Client: The target is a PilZ domain-containing protein.

Target sequence: MERKDKMQDVNSDNISIINKRKNPRVKTSNGVSYVCIDENGNEIEQGMGKTIDISLGGILLKTSVPIESKYILLATIDLKGNVIEIRGKVAYSRKIESGEFLNGIQFLETPERQVKIITEFIKVHRYRQ

Starting nanobody sequence: QVQLQQSGGGLVQAGGSLRLSCAASGRTFRIAVVGWFRQAPGKEREFVGGINLFSGSKTYADSVRGRFTISRDDAKATVYLQMNSLKPEDTAVYYCATAEGASFSSLRSGTGIWGQGTQVTVSS

A model of the two together, with the target as the first chain:
């Protein structure tokens, strides 16, 4: 299927600028908690993982065990110490040489909510020190 | 809903080492900090050190800095307190405690979720 992103998304902007803004990846290395969610919305498993990178549409999460659920809830805290949560869909989970797992997660929020939540994740994970 | 199970205490000679464990069970999804406290007989409970589980930041009381180290194993939902160069004045019941926010202030007042306590006795 042809995405309209390059022709439709760039009708007023440069293609490289739009592609940067659409899915920029920010490298991170901080903890997030997660809860695996079944199709009925029940919490079935939980754990902690480390972020590898974050974009407007998703997060790459490293874990010591595979994420086998279809859905996931992620949490961290904002700079004021309040817990913030974001819902996601697990796109893939693959084992790496260390024996750990890389898990691609797509956010399941509205675009405005994604931007707000991503901004908080980046702030906390960049300035945690 | 969250329970903390402690282990690893005991009797040790001065200069020795012990590692305390604090294993969390139940719904730990919103837990942000784990703190270690200790209380000697007849004394007030004092903060020993703590860790923010999201940022990884650690804080230690001056009396233990350089001798005690906090670490964690996320797969086991466990936080550790490695105690080295132990002194008789380190003798106390040690507690781990946790809360959702990034602040240890509520834990200092005795709120939050607390483990059962582990005796550490350091003989001269």
């Amino acid at each position: 299927m042809e995405r309209k992103d390059k022709m439709q998304d760039v009708n007023s902007d440069n293609i490289s600028i739009i592609n940067k803004r659409k899915n920029p990846r920010v490298k991170t290395s901080n903890g997030v908690s997660y809860v695996c969610i079944d199709e009925n919305g029940n919490e079935i498993e939980q754990g902690m993982g480390k972020t590898i990178d974050i974009s407007l549409g998703g997060i790459l999460l490293k874990t010591s065990v595979p994420i086998e659920s279809k859905y996931i809830l992620l949490a961290t805290i904002d700079l004021k110490g309040n817990v913030i949560e974001i819902r996601g869909k697990v796109a893939y989970s693959r084992k790496i040489e260390s024996g750990e797992f890389l898990n691609g997660i797509q956010f399941l929020e509205t675009p405005e909510r994604q931007v707000k939540i991503i901004t908080e994740f980046i702030k906390v994970h960049r300035y945690r020190q | 809903q969250v329970q903390l199970q402690q282990s690893g205490g005991g009797l040790v000679q001065a200069g020795g080492s012990l590692r305390l464990s604090c294993a969390a069970s139940g719904r730990t999804f919103r837990i942000a900090v784990v703190g270690w406290f200790r209380q000697a007989p007849g004394k007030e409970r004092e903060f020993v050190g703590g860790i923010n589980l999201f940022s990884g930041s650690k804080t230690y009381a001056d009396s233990v800095r350089g001798r005690f180290t906090i670490s964690r194993d996320d797969a086991k939902a466990t936080v550790y307190l490695q105690m080295n160069s132990l002194k008789p004045e380190d003798t106390a019941v040690y507690y781990c405690a946790t809360a959702e926010g990034a602040s240890f202030s509520s834990l200092r007042s005795g709120t939050g979720i607390w483990g059962q306590g582990t005796q550490v006795t350091v003989s001269s």

Consultant: All the structures and binding changes here are computed predictions, unconfirmed by measurement.

Client: How would you characterise the binding outcome of p.Gly26Glu with p.Phe29Tyr, in the binder's CDR1?

Consultant: Greatly impaired, by prediction. Originally, Gly26 hydrogen-bonds through its backbone to target Gln46, while Phe29 nestles among target strand residues including Val35, Leu73 and Ala75. This candidate has no reliable pose. A hydroxyl may suit that largely nonpolar patch poorly, but either replacement could be responsible.

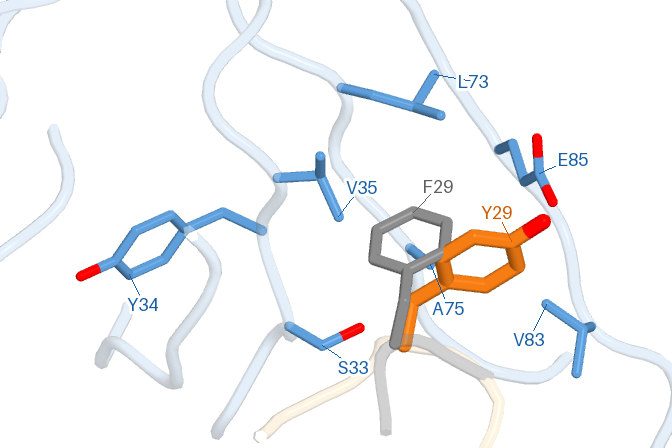
Binder p.Phe29Tyr overlaid on the earlier pose, with the old side chain gray, the new one orange, and target residues including Val35, Leu73 and Ala75 blue. Each close-up shows one of several predicted models, with close polar atoms joined by dashes; the description keeps to bonds found in a majority of the models.

Client: Would p.Ser55Asp in CDR2 with p.Ala102Lys in CDR3 hurt how this binder sticks?

Consultant: Yes, it's predicted to hurt badly. Ser55 only grazes target Arg128, and Ala102 rests against target Gly81. Both small side chains become charged, and with no dependable placement of the binder, their effects can't be separated.

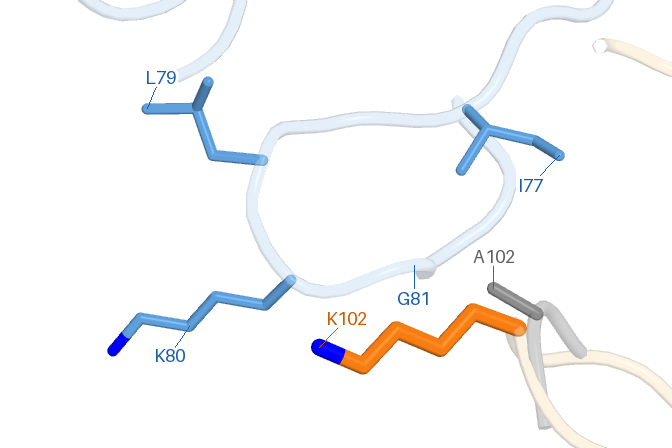
Binder p.Ala102Lys with target Ile77, Leu79, Lys80 and Gly81.

Client: If p.Ser55Met were made, would you call the result stronger or weaker?

Consultant: Much weaker, as modelled. Methionine offers more nonpolar surface than the serine skimming target Arg128, yet no convincing complex emerges. That faint original contact doesn't explain the loss.

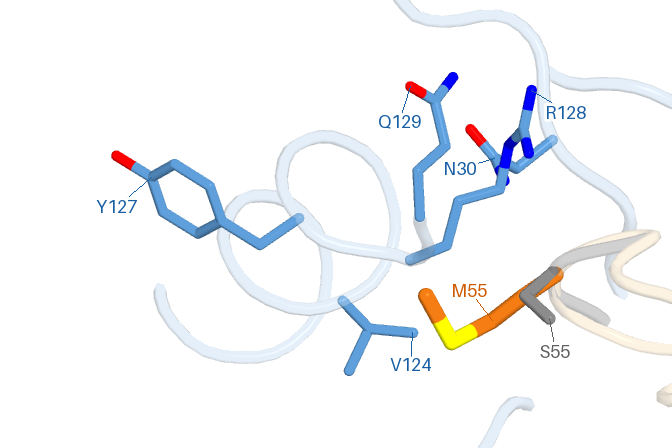
Binder p.Ser55Met overlaid on the earlier pose, near target Val124, Tyr127 and Arg128.

Client: What is the binding outcome of p.Arg27Ser in CDR1?

Consultant: Predicted binding is severely impaired. Arg27 forms a salt bridge with target Glu43, which short, neutral serine cannot reproduce. That is a plausible cause, although the new pose is uncertain.

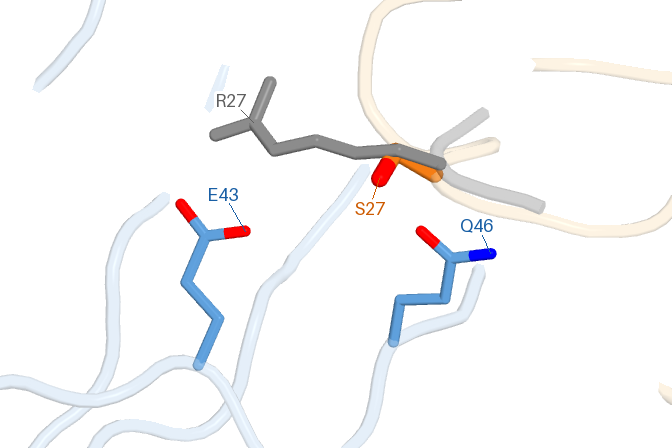
Binder p.Arg27Ser superimposed on the earlier pose, with target Glu43 and Gln46.

Client: Would p.Arg27Thr hurt binding?

Consultant: Yes, it should hurt considerably. Threonine has a methyl group more than serine, but still no positive charge for target Glu43, and the binder again lacks a trustworthy placement. The starting design remains the current lead.

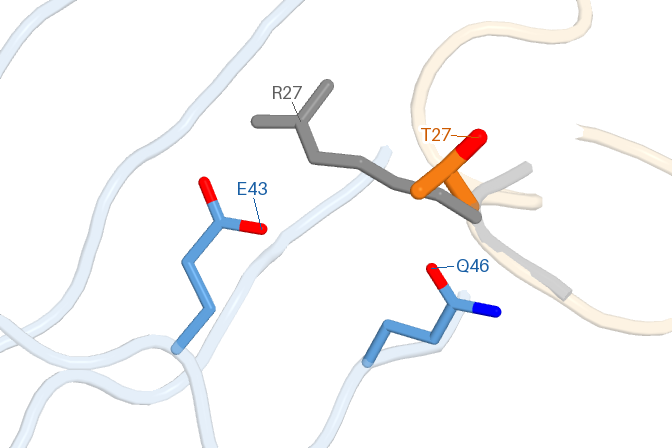
Binder p.Arg27Thr superimposed on the earlier pose, with target Glu43 and Gln46.

Client: With p.Gly101His and p.Ser103Asp in CDR3, is the binder stronger or weaker?

Consultant: Much stronger, by prediction. Gly101 hardly reaches target Gly81, whereas histidine hydrogen-bonds to target Asn82. Position 103 makes no lasting contact before or after. A polar ring meeting an amide plausibly helps, though the gain belongs to the pair. This candidate becomes the current lead.

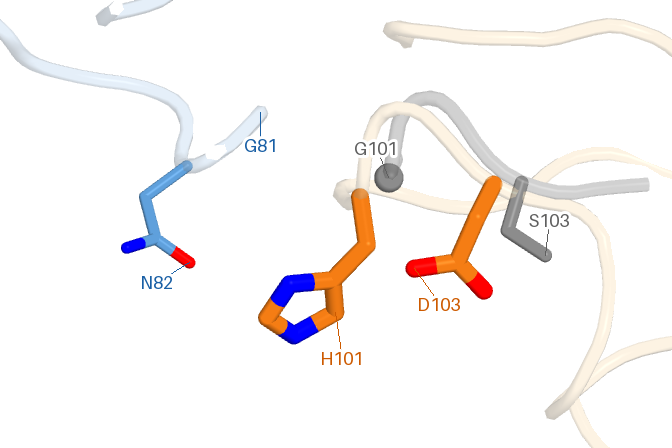
Binder p.Gly101His and p.Ser103Asp with target Gly81 and Asn82.

Client: Characterise the outcome of p.Arg30Leu in CDR1.

Consultant: Computed binding is greatly impaired. Arg30 lies against target Val83 and forms a salt bridge with target Glu85. Leucine touches that glutamate but cannot balance its charge, which probably matters. Binder Phe29 gains a backbone hydrogen bond to target Gln46 but loses packing against target Leu74 and Glu85, and binder Arg27 loses packing against target Glu43.

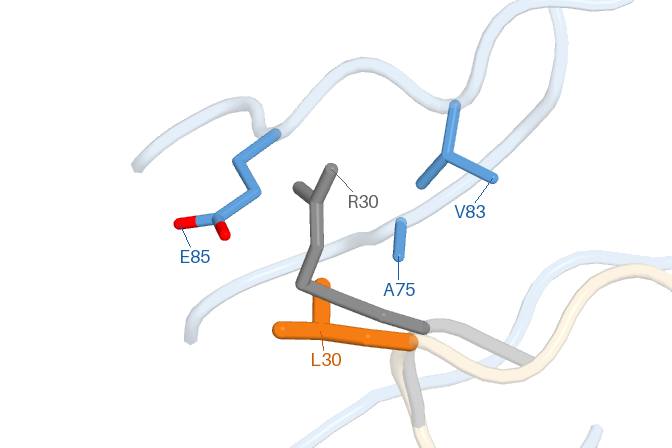
Binder p.Arg30Leu with target Ala75, Val83 and Glu85.

Client: Would p.Arg27Asn, together with p.Phe54Leu in CDR2, hurt?

Consultant: Yes, a large loss is predicted. Arg27 pairs with target Glu43, while Phe54 covers target Val32, Ala75, Thr76 and Ile77. Asparagine lacks the charge and leucine the broad aromatic face, so either could matter. The new contacts can't be reliably assigned.

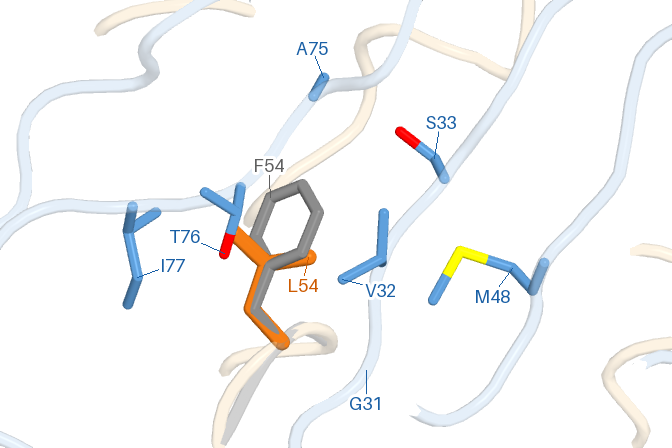
Binder p.Phe54Leu overlaid on the earlier pose, with target Val32, Ala75, Thr76 and Ile77.

Client: Would you call the binder stronger or weaker after p.Ser109Gly in CDR3?

Consultant: Much weaker, as computed. Ser109 has no persistent target contact and the candidate has no clear pose, so contacts don't explain this. Glycine might loosen the loop, but that is conjecture.

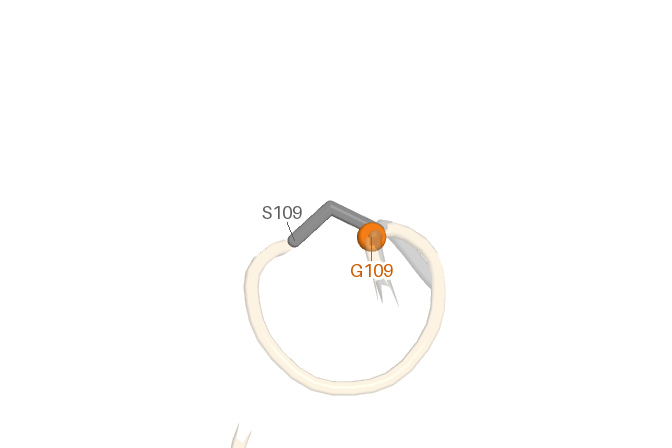
Binder p.Ser109Gly overlaid on the earlier pose, with no target residue near enough to draw.

Client: How does binding fare with p.Gly26His?

Consultant: It is predicted to be sharply impaired. Gly26 meets target Gln46 through a backbone hydrogen bond, and with histidine the binder's placement becomes doubtful. Glutamate here also belonged to a losing candidate, so this spot may need glycine's small size or backbone freedom.

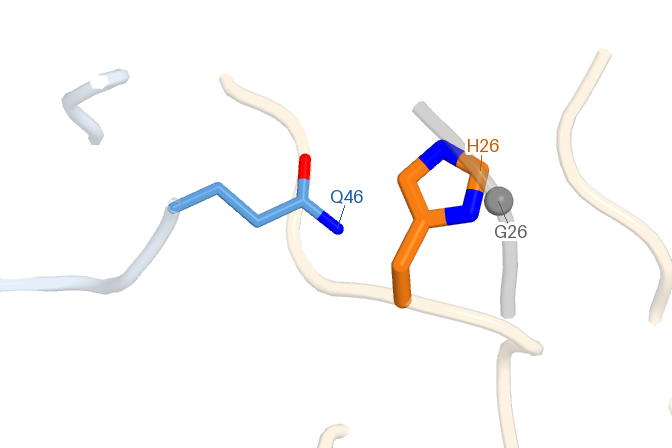
Binder p.Gly26His superimposed on the earlier pose, beside target Gln46.

Client: Would p.Ser55Arg hurt how it sticks?

Consultant: No, it should help, actually. Where serine just brushes target Arg128, arginine lies against target Ile77 and Val124 and hydrogen-bonds to the latter's backbone. Its long stem and polar tip seem suited to reaching between strand and helix. The replacement joins the current lead.

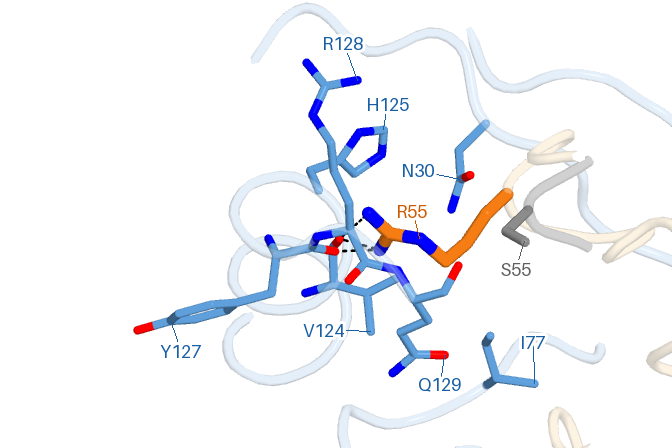
Binder p.Ser55Arg with target Ile77, Val124, Tyr127 and Arg128.

Client: If p.Asn52Ile and p.Leu53Tyr were made in CDR2, stronger or weaker?

Consultant: Far weaker, by prediction. Asn52 lightly touches target Ile77, as Leu53 does target Gly31 and Met48. No credible pose results. Branching and bulk might disturb the loop carrying binder Phe54, but those slight contacts don't settle it.

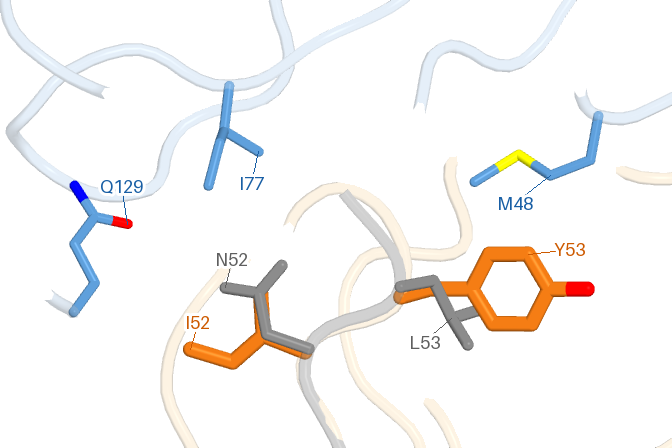
Binder p.Asn52Ile and p.Leu53Tyr overlaid on the earlier pose, with target Met48, Ile77 and Gln129.

Client: Characterise the outcome of p.Arg55Met with p.Lys58Thr, both in CDR2.

Consultant: Improved binding is predicted. Met55 keeps contact with target Ile77 and Val124, gives up arginine's hydrogen bond, and adds packing against target Tyr127 and Arg128, plus a backbone hydrogen bond to the latter. Position 58 has no stable contact either way. Shedding positive charge near a target arginine may help, but methionine fared badly in the starting design, so any benefit seems to depend on Thr58 or the CDR3 replacements. Both changes enter the current lead.

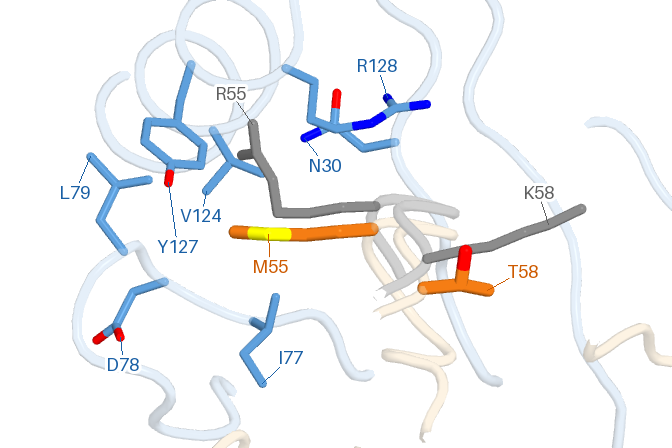
Binder p.Arg55Met and p.Lys58Thr with target Ile77, Val124, Tyr127 and Arg128.

Client: Would p.Phe54Trp, with p.Glu100Leu in CDR3, hurt binding?

Consultant: Yes, it's expected to hurt greatly. Phe54 sits on the target strands, bonded backbone to backbone with target Gly31, while Glu100 skims target Gly81 and Val83. The candidate's pose is unresolved, and either the larger ring or the lost charge could be responsible.

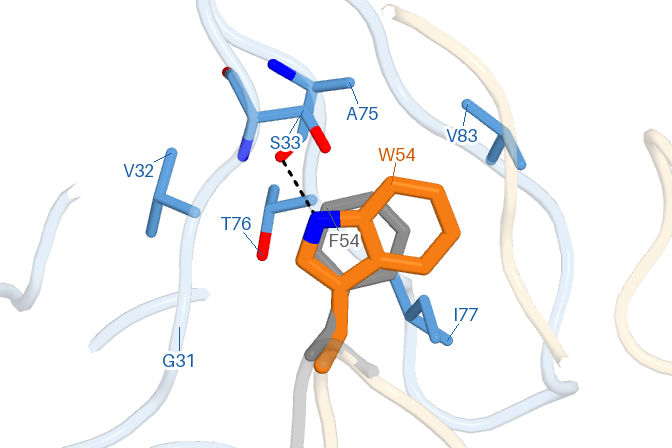
Binder p.Phe54Trp with target Gly31, Val32, Ala75 and Ile77.

Client: And p.Phe54Trp with p.Glu100Asp: stronger or weaker?

Consultant: Much weaker, as modelled. Tryptophan keeps phenylalanine's contacts, adds packing against target Gly31, Met48 and Val83, and hydrogen-bonds to target Ser33. Asp100 retains the charge but grazes only target Val83. The contacts don't explain the drop, and show that touching more of the target is no guarantee of improvement.

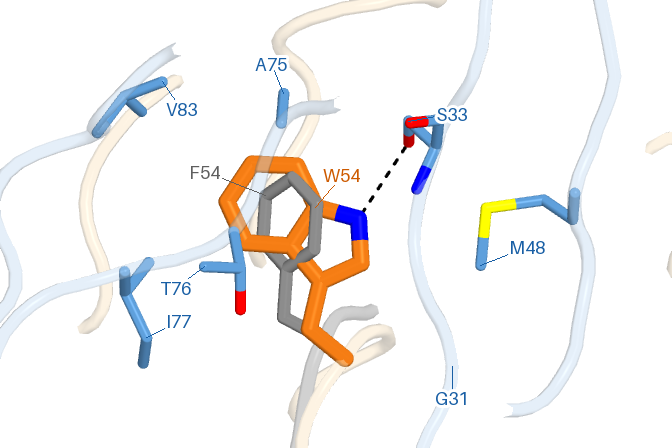
Binder p.Phe54Trp with target Gly31, Ser33, Met48 and Val83.

Client: What is the outcome of p.Glu100Ile with p.His101Asn?

Consultant: Predicted binding is heavily impaired. His101 rests against target Gly81 and Asn82, hydrogen-bonding to the latter and to the backbone of target Lys80. The smaller asparagine scarcely reaches target Gly81, and Ile100 only brushes target Val83. Binder Arg27 also loses packing against target Glu43, and binder Met55 its bond to target Arg128. Losing histidine's contacts is a likely contributor, though it isn't isolated.

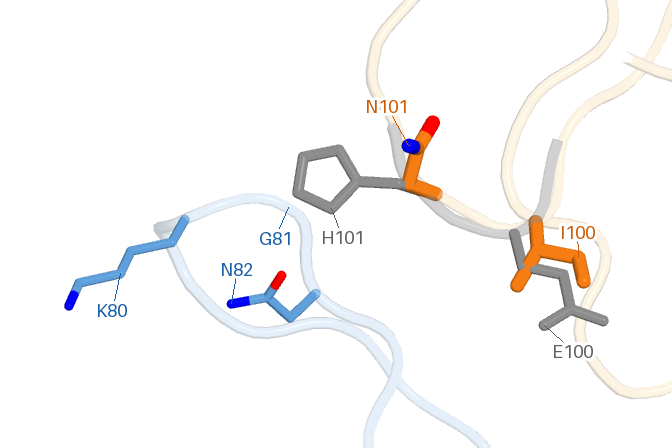
Binder p.Glu100Ile and p.His101Asn with target Lys80, Gly81 and Asn82.

Client: Which design is best overall?

Consultant: The current lead, predicted to bind far better than the start. It carries p.Ser55Met, p.Lys58Thr, p.Gly101His and p.Ser103Asp.

Final sequence: QVQLQQSGGGLVQAGGSLRLSCAASGRTFRIAVVGWFRQAPGKEREFVGGINLFMGSTTYADSVRGRFTISRDDAKATVYLQMNSLKPEDTAVYYCATAEHADFSSLRSGTGIWGQGTQVTVSS

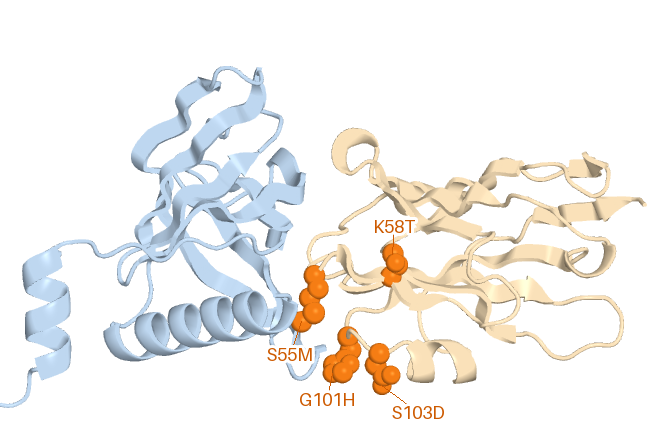
The final complex, with the target pale blue, the binder pale orange and side chains that differ from the start as orange spheres.

Client: What does this target want from a binder?

Consultant: In CDR1, the predictions favor glycine at 26 beside target Gln46, which binder Thr28 also hydrogen-bonds, and long, positive arginines at 27 and 30 for target Glu43 and Glu85. They favor keeping the phenylalanines at 29 and 54 against the largely nonpolar strand surface, although neither is replaced alone. Histidine at 101, accompanied by Asp103, offers a polar ring to target Lys80 through Asn82. Position 55 benefits from a long side chain reaching the target helix: arginine or, alongside Thr58, methionine, both with the revised CDR3.

The predictions argue against neutralising the CDR1 arginines, enlarging Gly26 or putting glycine at 109. Changes at binder positions 52, 53, 100 and 102 also look risky, though that evidence comes only from paired replacements.